# Mutating a nanobody against an acyl-CoA thioesterase

The starting design is a nanobody that sets CDR2 against strands of a Lujinxingiaceae acyl-CoA thioesterase, while CDR3 reaches neighbouring loops and a helix.

Target sequence: MNKNSPFQIEITVRGYELDAFNHVNHAVYLQYFEHARWMAFKELGLDALSEAGLAFVVRRAAVDYFEPARLFDELYVRLWIERAGTTSLTFGQDLVRKNDQQVLALAEIVAVCIGANGRPHPLPQQWKQAS

Starting nanobody: EVQLQESGGGLVQAGGSLRLSCAASGSISSDYHAGWYRQAPGKQREVVAVISSRGRTAYVDSVKGRFTISRDNAKNTVYLQMNSLKPEDTAVYYCNVKKAGYYGPQEWGKGTLVTVSS

Predicted complex (target, then binder):
């Protein structure tokens, strides 16, 4: 998956995600981004990672905030691989409102592959080709 | 307070290229996101491309691979390079800057017309 053909999910904003200004809390955007990564892992068959004792942990998340989402907004959460290092993946993600195509946030997420001992482990070959 | 002026629009044949510029009257360097929007007759204004204060970009699907947004903070200018233009790209193009942050204020340019003939 790349920026021109990203993985995508849809989310409808729920009431419990709102802050006191009736906007989605900015921290909830990180949960939307994480959910998209979980859904991509599921669709790409990452059970083999778990069976090998491998996991991804987030080292760094950076978010540029543009606009708040509101109750019942329909959102695309997109996900692509920006870079693949020896032990790390850098994900690009965005959050876009479906009705007007407004970009709400842009994000960069650095995840590290770790082994059962909790130490960095080389990326499986299939992830080096997914970019 | 920040004023925006677009330039570079005009008439071009399908397949051609144009470069839009948006000059800001004040500094837009580290604290502003910028973007290009367009509005065709009878339609709502839509986002074309955005560039964050940190340089991250996003594009509407219909322009991916054809348009490139960039910024030159030393010149307080935002650019849109438009290649492989199609008649459906015909619209008034607006520059926008928005102070970074969830509730930051924004400013709009007056627009520049792009007409793509078949």

Numbering is sequential along each chain, not by antibody convention. Binder His33, Val50 and Ser52 gather around target Phe66, and binder Tyr102 lies among target Val24, His26, Tyr29, Tyr65, Glu67 and Pro68. All structures are modelled, and each effect on binding reflects a computed interface score rather than an experiment.

## 1. Ser52Phe and Tyr102Asn

Binder Ser52 hydrogen-bonds to target Asp64, and binder Tyr102 to target Tyr29 and the Val24 backbone. What follows from replacing both?

Prediction: Predicted affinity falls sharply, and the starting design stays. No reliable pose emerges. Crowding at 52 or lost nonpolar surface at 102 could be responsible.

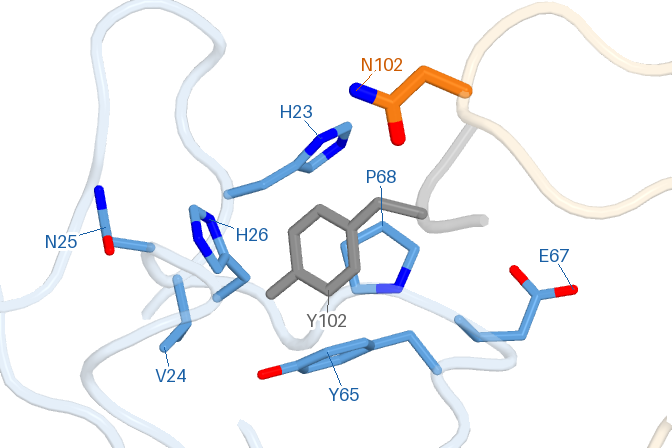
Tyr102Asn overlaid on the earlier pose, with the old side chain gray, the new orange, and target residues including His26 and Tyr65 blue. In every panel, a dashed line is a polar contact in that particular model; some don't hold up in repeat predictions, and the text doesn't count them.

## 2. Arg56Ser, Tyr103Arg and Gln106Arg

Binder Arg56 pairs with target Asp64, binder Tyr103 hydrogen-bonds to target Asp19 and His23, and binder Gln106 has no lasting partner. How does this mutant compare?

Prediction: It is far inferior by the score and is dropped. Its placement is uncertain, though losing the Arg56 or Tyr103 interactions is a plausible cause.

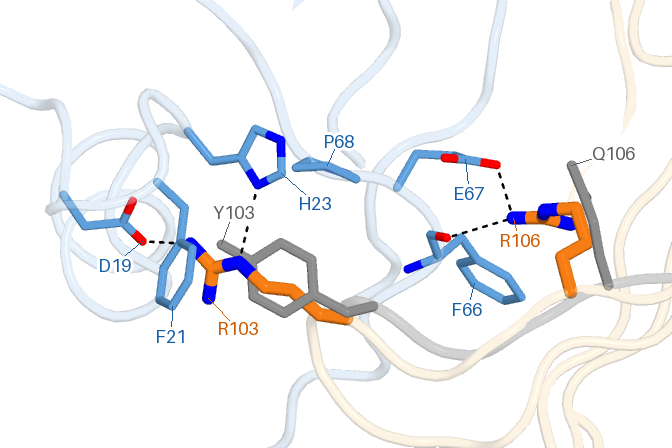
Tyr103Arg and Gln106Arg, with target Asp19, His23 and Glu67.

## 3. Thr57Asp and Gly101Tyr

Binder Thr57 hydrogen-bonds to target Lys3, while binder Gly101 grazes target Tyr65 and Phe66. What do an acid and a ring change?

Prediction: Predicted affinity rises, giving a new running best. Asp57 keeps a backbone hydrogen bond to target Lys3 and forms a salt bridge with it. Tyr101 remains peripheral, while binder Tyr103 gains contact with target Pro68. The charge pair is a likely contributor, though it is not tested alone.

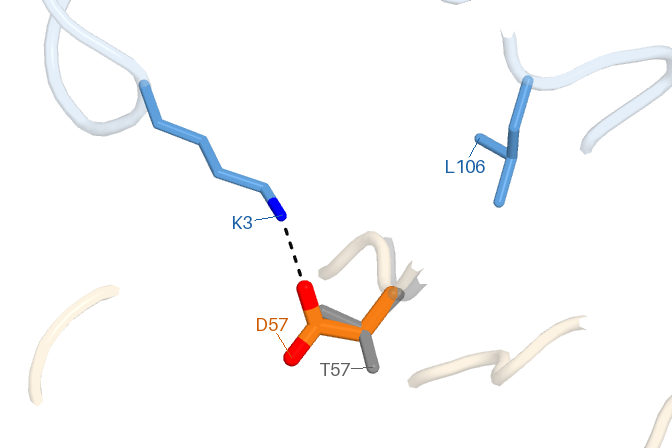
Thr57Asp, with target Lys3 and Leu106.

## 4. Ala58Phe, Tyr59Glu and Tyr102Leu

Binder Ala58 scarcely reaches target Asp94, Val103 and Leu106, and binder Tyr59 brushes target Arg78. Binder Tyr102 still bonds to target Val24 and Tyr29. Which way does the balance tip?

Prediction: The mutant is superior by the score, and all three mutations carry forward. Phe58 rests against target Asp94, Val96, Val103 and Leu106, while Glu59 has no persistent contact. Leu102 gives up the hydrogen bonds but retains target Tyr65, Glu67 and Pro68. Covering the largely nonpolar strand patch with phenylalanine may outweigh that loss.

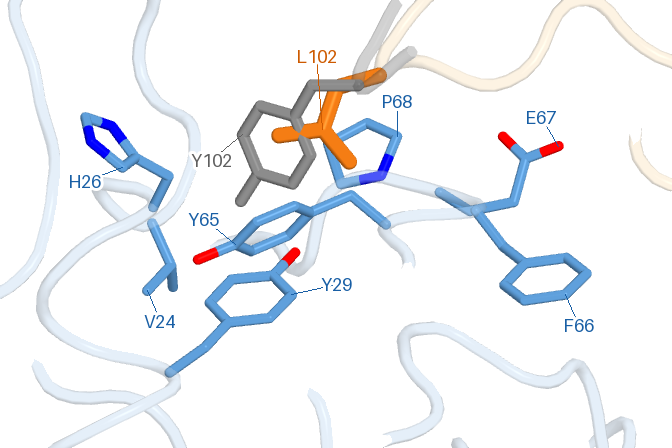
Tyr102Leu, with target Tyr29, Tyr65 and Pro68.

## 5. Ser53Tyr, Arg56Val and Tyr103Leu

Binder Ser53 has no regular partner, binder Arg56 now lies along target Leu106 and Ala107, and binder Tyr103 hydrogen-bonds to target His23. How do more hydrophobic residues fare?

Prediction: Modelled affinity falls steeply, so the running best stands. Tyr53 only skims target Asp64, and Val56 reaches just target Leu106. Leu103 touches target His23 and Pro68 without the hydrogen bond. That missing bond or the shorter reach at 56 may be costly.

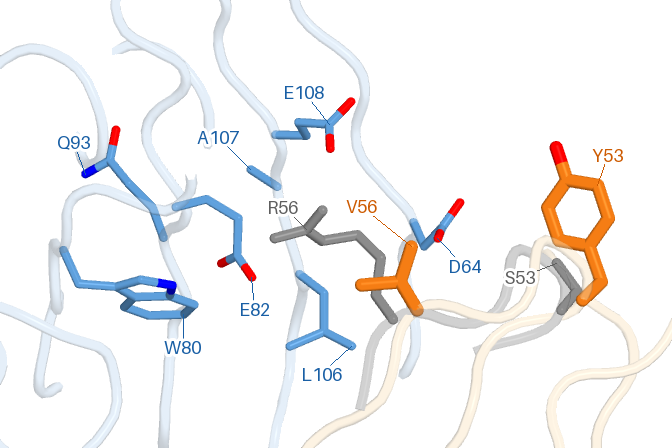
Arg56Val and Ser53Tyr, with target Asp64, Leu106 and Ala107.

## 6. Ser53Lys and Phe58Trp

Binder Ser53 remains unengaged, and binder Phe58 covers the patch around target Val96. What comes of a positive charge and a larger ring?

Prediction: This mutant is inferior by the score and is set aside. Lys53 finds no partner, while Trp58 keeps the patch and adds a hydrogen bond to target Asp94. Binder Arg54 and Arg56 gain salt bridges to target Asp64 and Glu82, respectively. These contacts do not explain the decline.

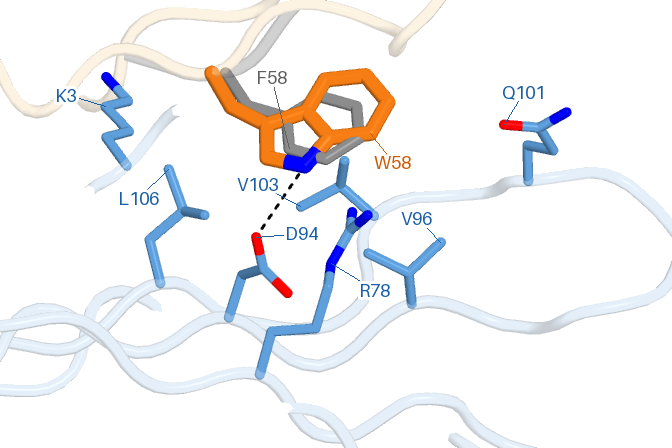
Phe58Trp, with target Asp94, Val96 and Val103.

## 7. Tyr101Asp, Leu102Met and Gln106Arg

Binder Tyr101 grazes target Tyr65 and Phe66, binder Leu102 meets target Tyr65, Glu67 and Pro68, and binder Gln106 is unpaired. What happens when all three change?

Prediction: Computed affinity rises, and this becomes the running best. Met102 keeps leucine's contacts and extends to target His26 and Tyr29. Arg106 forms a salt bridge with target Glu67, Asp101 stays marginal, and binder Tyr37 settles against target Gln102. Methionine's flexible reach and the charge pair may both help. Gln106Arg also appears in mutant 2, suggesting that its companions do the damage there.

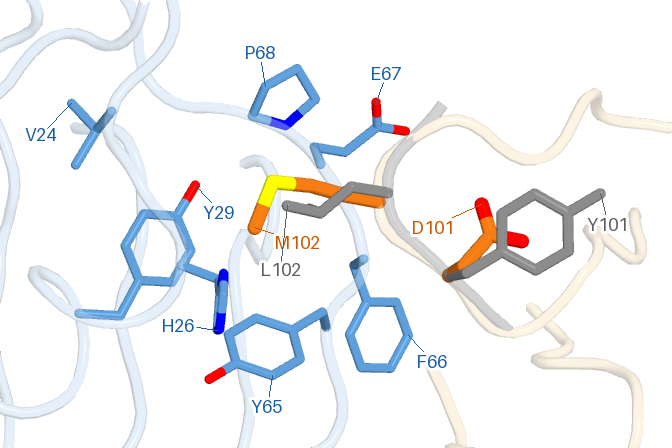
Leu102Met and Tyr101Asp, with target His26, Tyr29 and Tyr65.

## 8. Asp57Trp and Arg106Lys

Binder Asp57 and Arg106 form salt bridges with target Lys3 and Glu67, respectively. What does replacing them do?

Prediction: Predicted affinity is about level, and the running best is retained. Trp57 lies against target Lys3 and keeps the backbone bond, while Lys106 preserves the bridge to target Glu67. Packing along the target lysine may compensate for the lost charge pair.

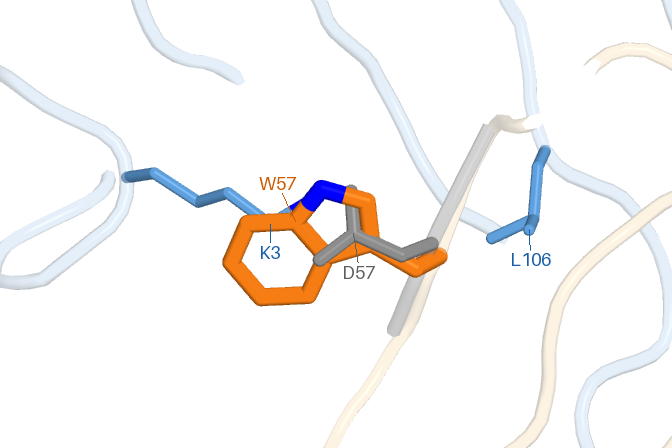
Asp57Trp, with target Lys3 and Leu106.

## 9. His33Phe and Arg54Leu

Binder His33 hydrogen-bonds to the backbone of target Tyr65, and binder Arg54 leans on target Asp64. How do nonpolar replacements compare?

Prediction: They are far inferior by the score and are not kept. Phe33 touches target Tyr65 and Phe66 but cannot supply the hydrogen bond, and Leu54 disengages. This strand edge probably favors polar partners.

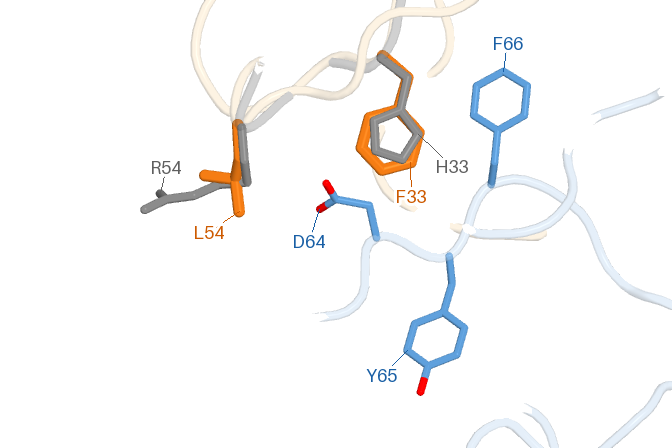
His33Phe and Arg54Leu, with target Asp64, Tyr65 and Phe66.

## 10. Ser52Tyr and Phe58Leu

Binder Ser52 sits against target Asp64 and Phe66, and binder Phe58 covers the strand patch. What if one gains a ring and the other loses one?

Prediction: Expected affinity falls a long way, leaving the running best in place. With no dependable pose, crowding at 52 and reduced coverage at 58 remain conjectures.

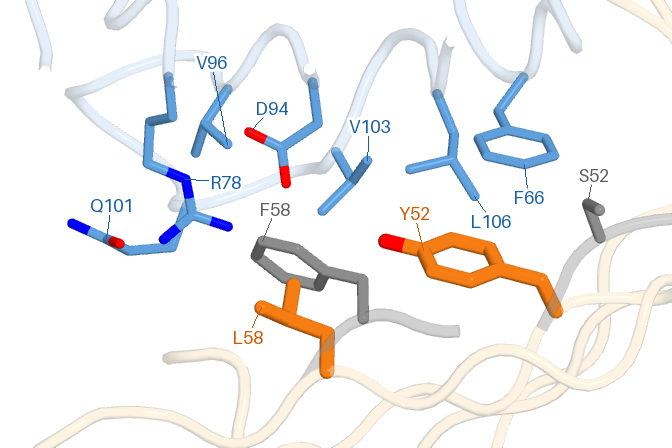
Phe58Leu and Ser52Tyr, with target Phe66, Val96 and Val103.

## 11. Phe58Ala and Ala100Leu

Binder Phe58 spans target Asp94, Val96, Val103 and Leu106, whereas binder Ala100 just brushes target Tyr65. What does shifting bulk to CDR3 do?

Prediction: The mutant is greatly inferior by the score and is discarded. Ala58 makes only glancing contacts, and Leu100 makes no lasting ones. Uncovering the strand patch is the likeliest cost, although binder Met102 also loses target Tyr29.

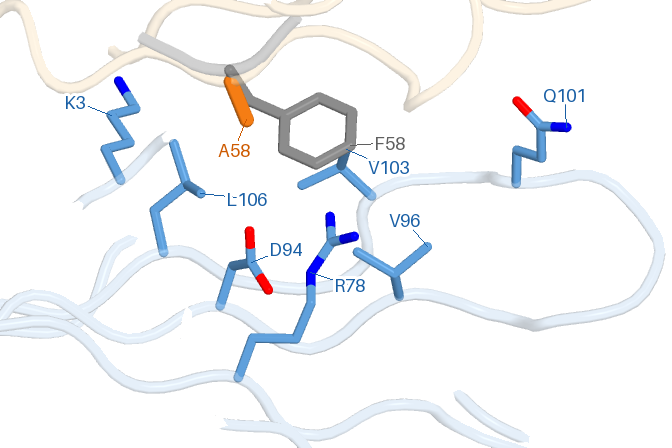
Phe58Ala, with target Val96, Val103 and Leu106.

## 12. Ser52Thr, Arg54Asn and Asp101Leu

Binder Ser52 and Arg54 both touch target Asp64, while binder Asp101 skims target Tyr65 and Phe66. How does this combination fare?

Prediction: Predicted affinity falls markedly, and nothing carries forward. Thr52 and Asn54 both hydrogen-bond to target Asp64, and Leu101 stays peripheral, so local contacts offer little explanation. Contacts with target His26, Gln101 and Gln102 disappear elsewhere, perhaps because the binder shifts.

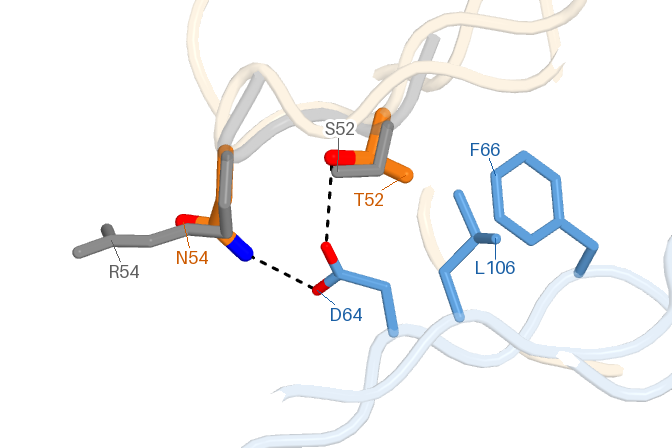
Ser52Thr and Arg54Asn, with target Asp64, Phe66 and Leu106.

## 13. Phe58Ile and Tyr103Asp

Binder Phe58 occupies the strand patch, and binder Tyr103 meets target His23 and Pro68. What results from exchanging both rings?

Prediction: By the score, this mutant is far inferior, so the running best holds. Ile58 keeps target Val103 and Leu106 but trades Asp94 and Val96 for Lys3 and Trp80. Asp103 hardly reaches target His23. Either ring's broad surface may be missed.

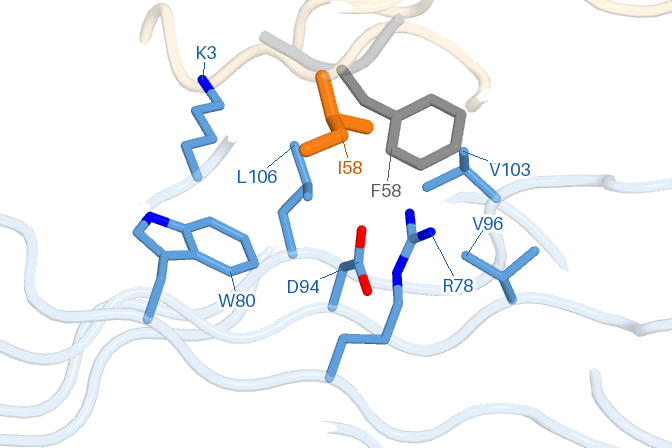
Phe58Ile, with target Lys3, Trp80, Val103 and Leu106.

## 14. Ser52Thr and Lys98Met

Binder Ser52 hydrogen-bonds to target Asp64, and binder Lys98 to the backbone of target Phe66. What do replacements of similar size do?

Prediction: Modelled affinity falls heavily, and neither mutation is kept. The pose is unresolved. Methionine lacks lysine's hydrogen-bonding amine, and threonine's extra methyl may crowd its site.

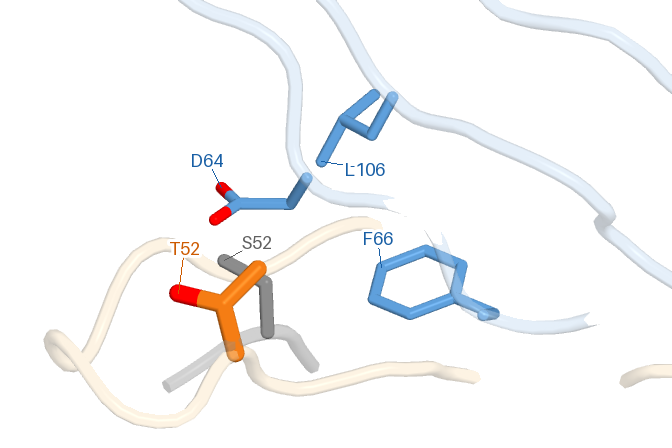
Ser52Thr, with target Asp64 and Phe66.

## 15. Ser52Asn, Asp57Leu and Phe58Val

Binder Ser52, Asp57 and Phe58 engage target Asp64, Lys3 and the strand patch, respectively. How does this altered CDR2 compare?

Prediction: It is far inferior by the score and is not adopted. No trustworthy pose shows why, but mutants 10 through 14 cast suspicion on positions 52 and 58.

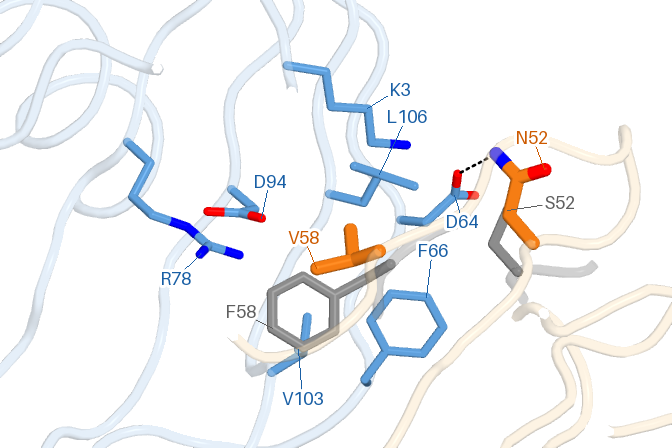
Phe58Val and Ser52Asn, with target Asp64, Phe66 and Val103.

## What this target wants

Mutant 7 is the overall best, with a confidently modelled interface and predicted affinity far above the start. It carries Thr57Asp, Ala58Phe, Tyr59Glu, Gly101Asp, Tyr102Met and Gln106Arg.

Final sequence: EVQLQESGGGLVQAGGSLRLSCAASGSISSDYHAGWYRQAPGKQREVVAVISSRGRDFEVDSVKGRFTISRDNAKNTVYLQMNSLKPEDTAVYYCNVKKADMYGPREWGKGTLVTVSS

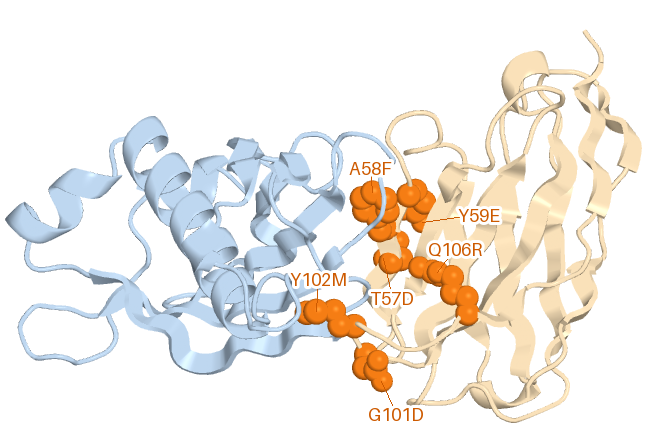
The final complex, with the target pale blue, the binder pale orange and side chains that differ from the start as orange spheres.

Because the mutations come in groups, preferences at single positions are inferences. The predictions favor phenylalanine at binder position 58, over target Val96, Val103 and Leu106, and a flexible nonpolar residue such as methionine at 102, reaching target His26 and Tyr29. They also favor a positive charge at binder 106 beside target Glu67. Binder 57 appears to accept aspartate or tryptophan against target Lys3.

Around these, the predictions favor keeping the binder's polar contacts: small Ser52 at target Asp64, His33 and Lys98 on the target backbone, and Tyr103 at target His23. Binder Arg56, which finally pairs with target Glu82 and Glu108, also looks worth keeping. They disfavor enlarging 52, shrinking or enlarging the ring at 58, and trading these polar contacts for nonpolar bulk.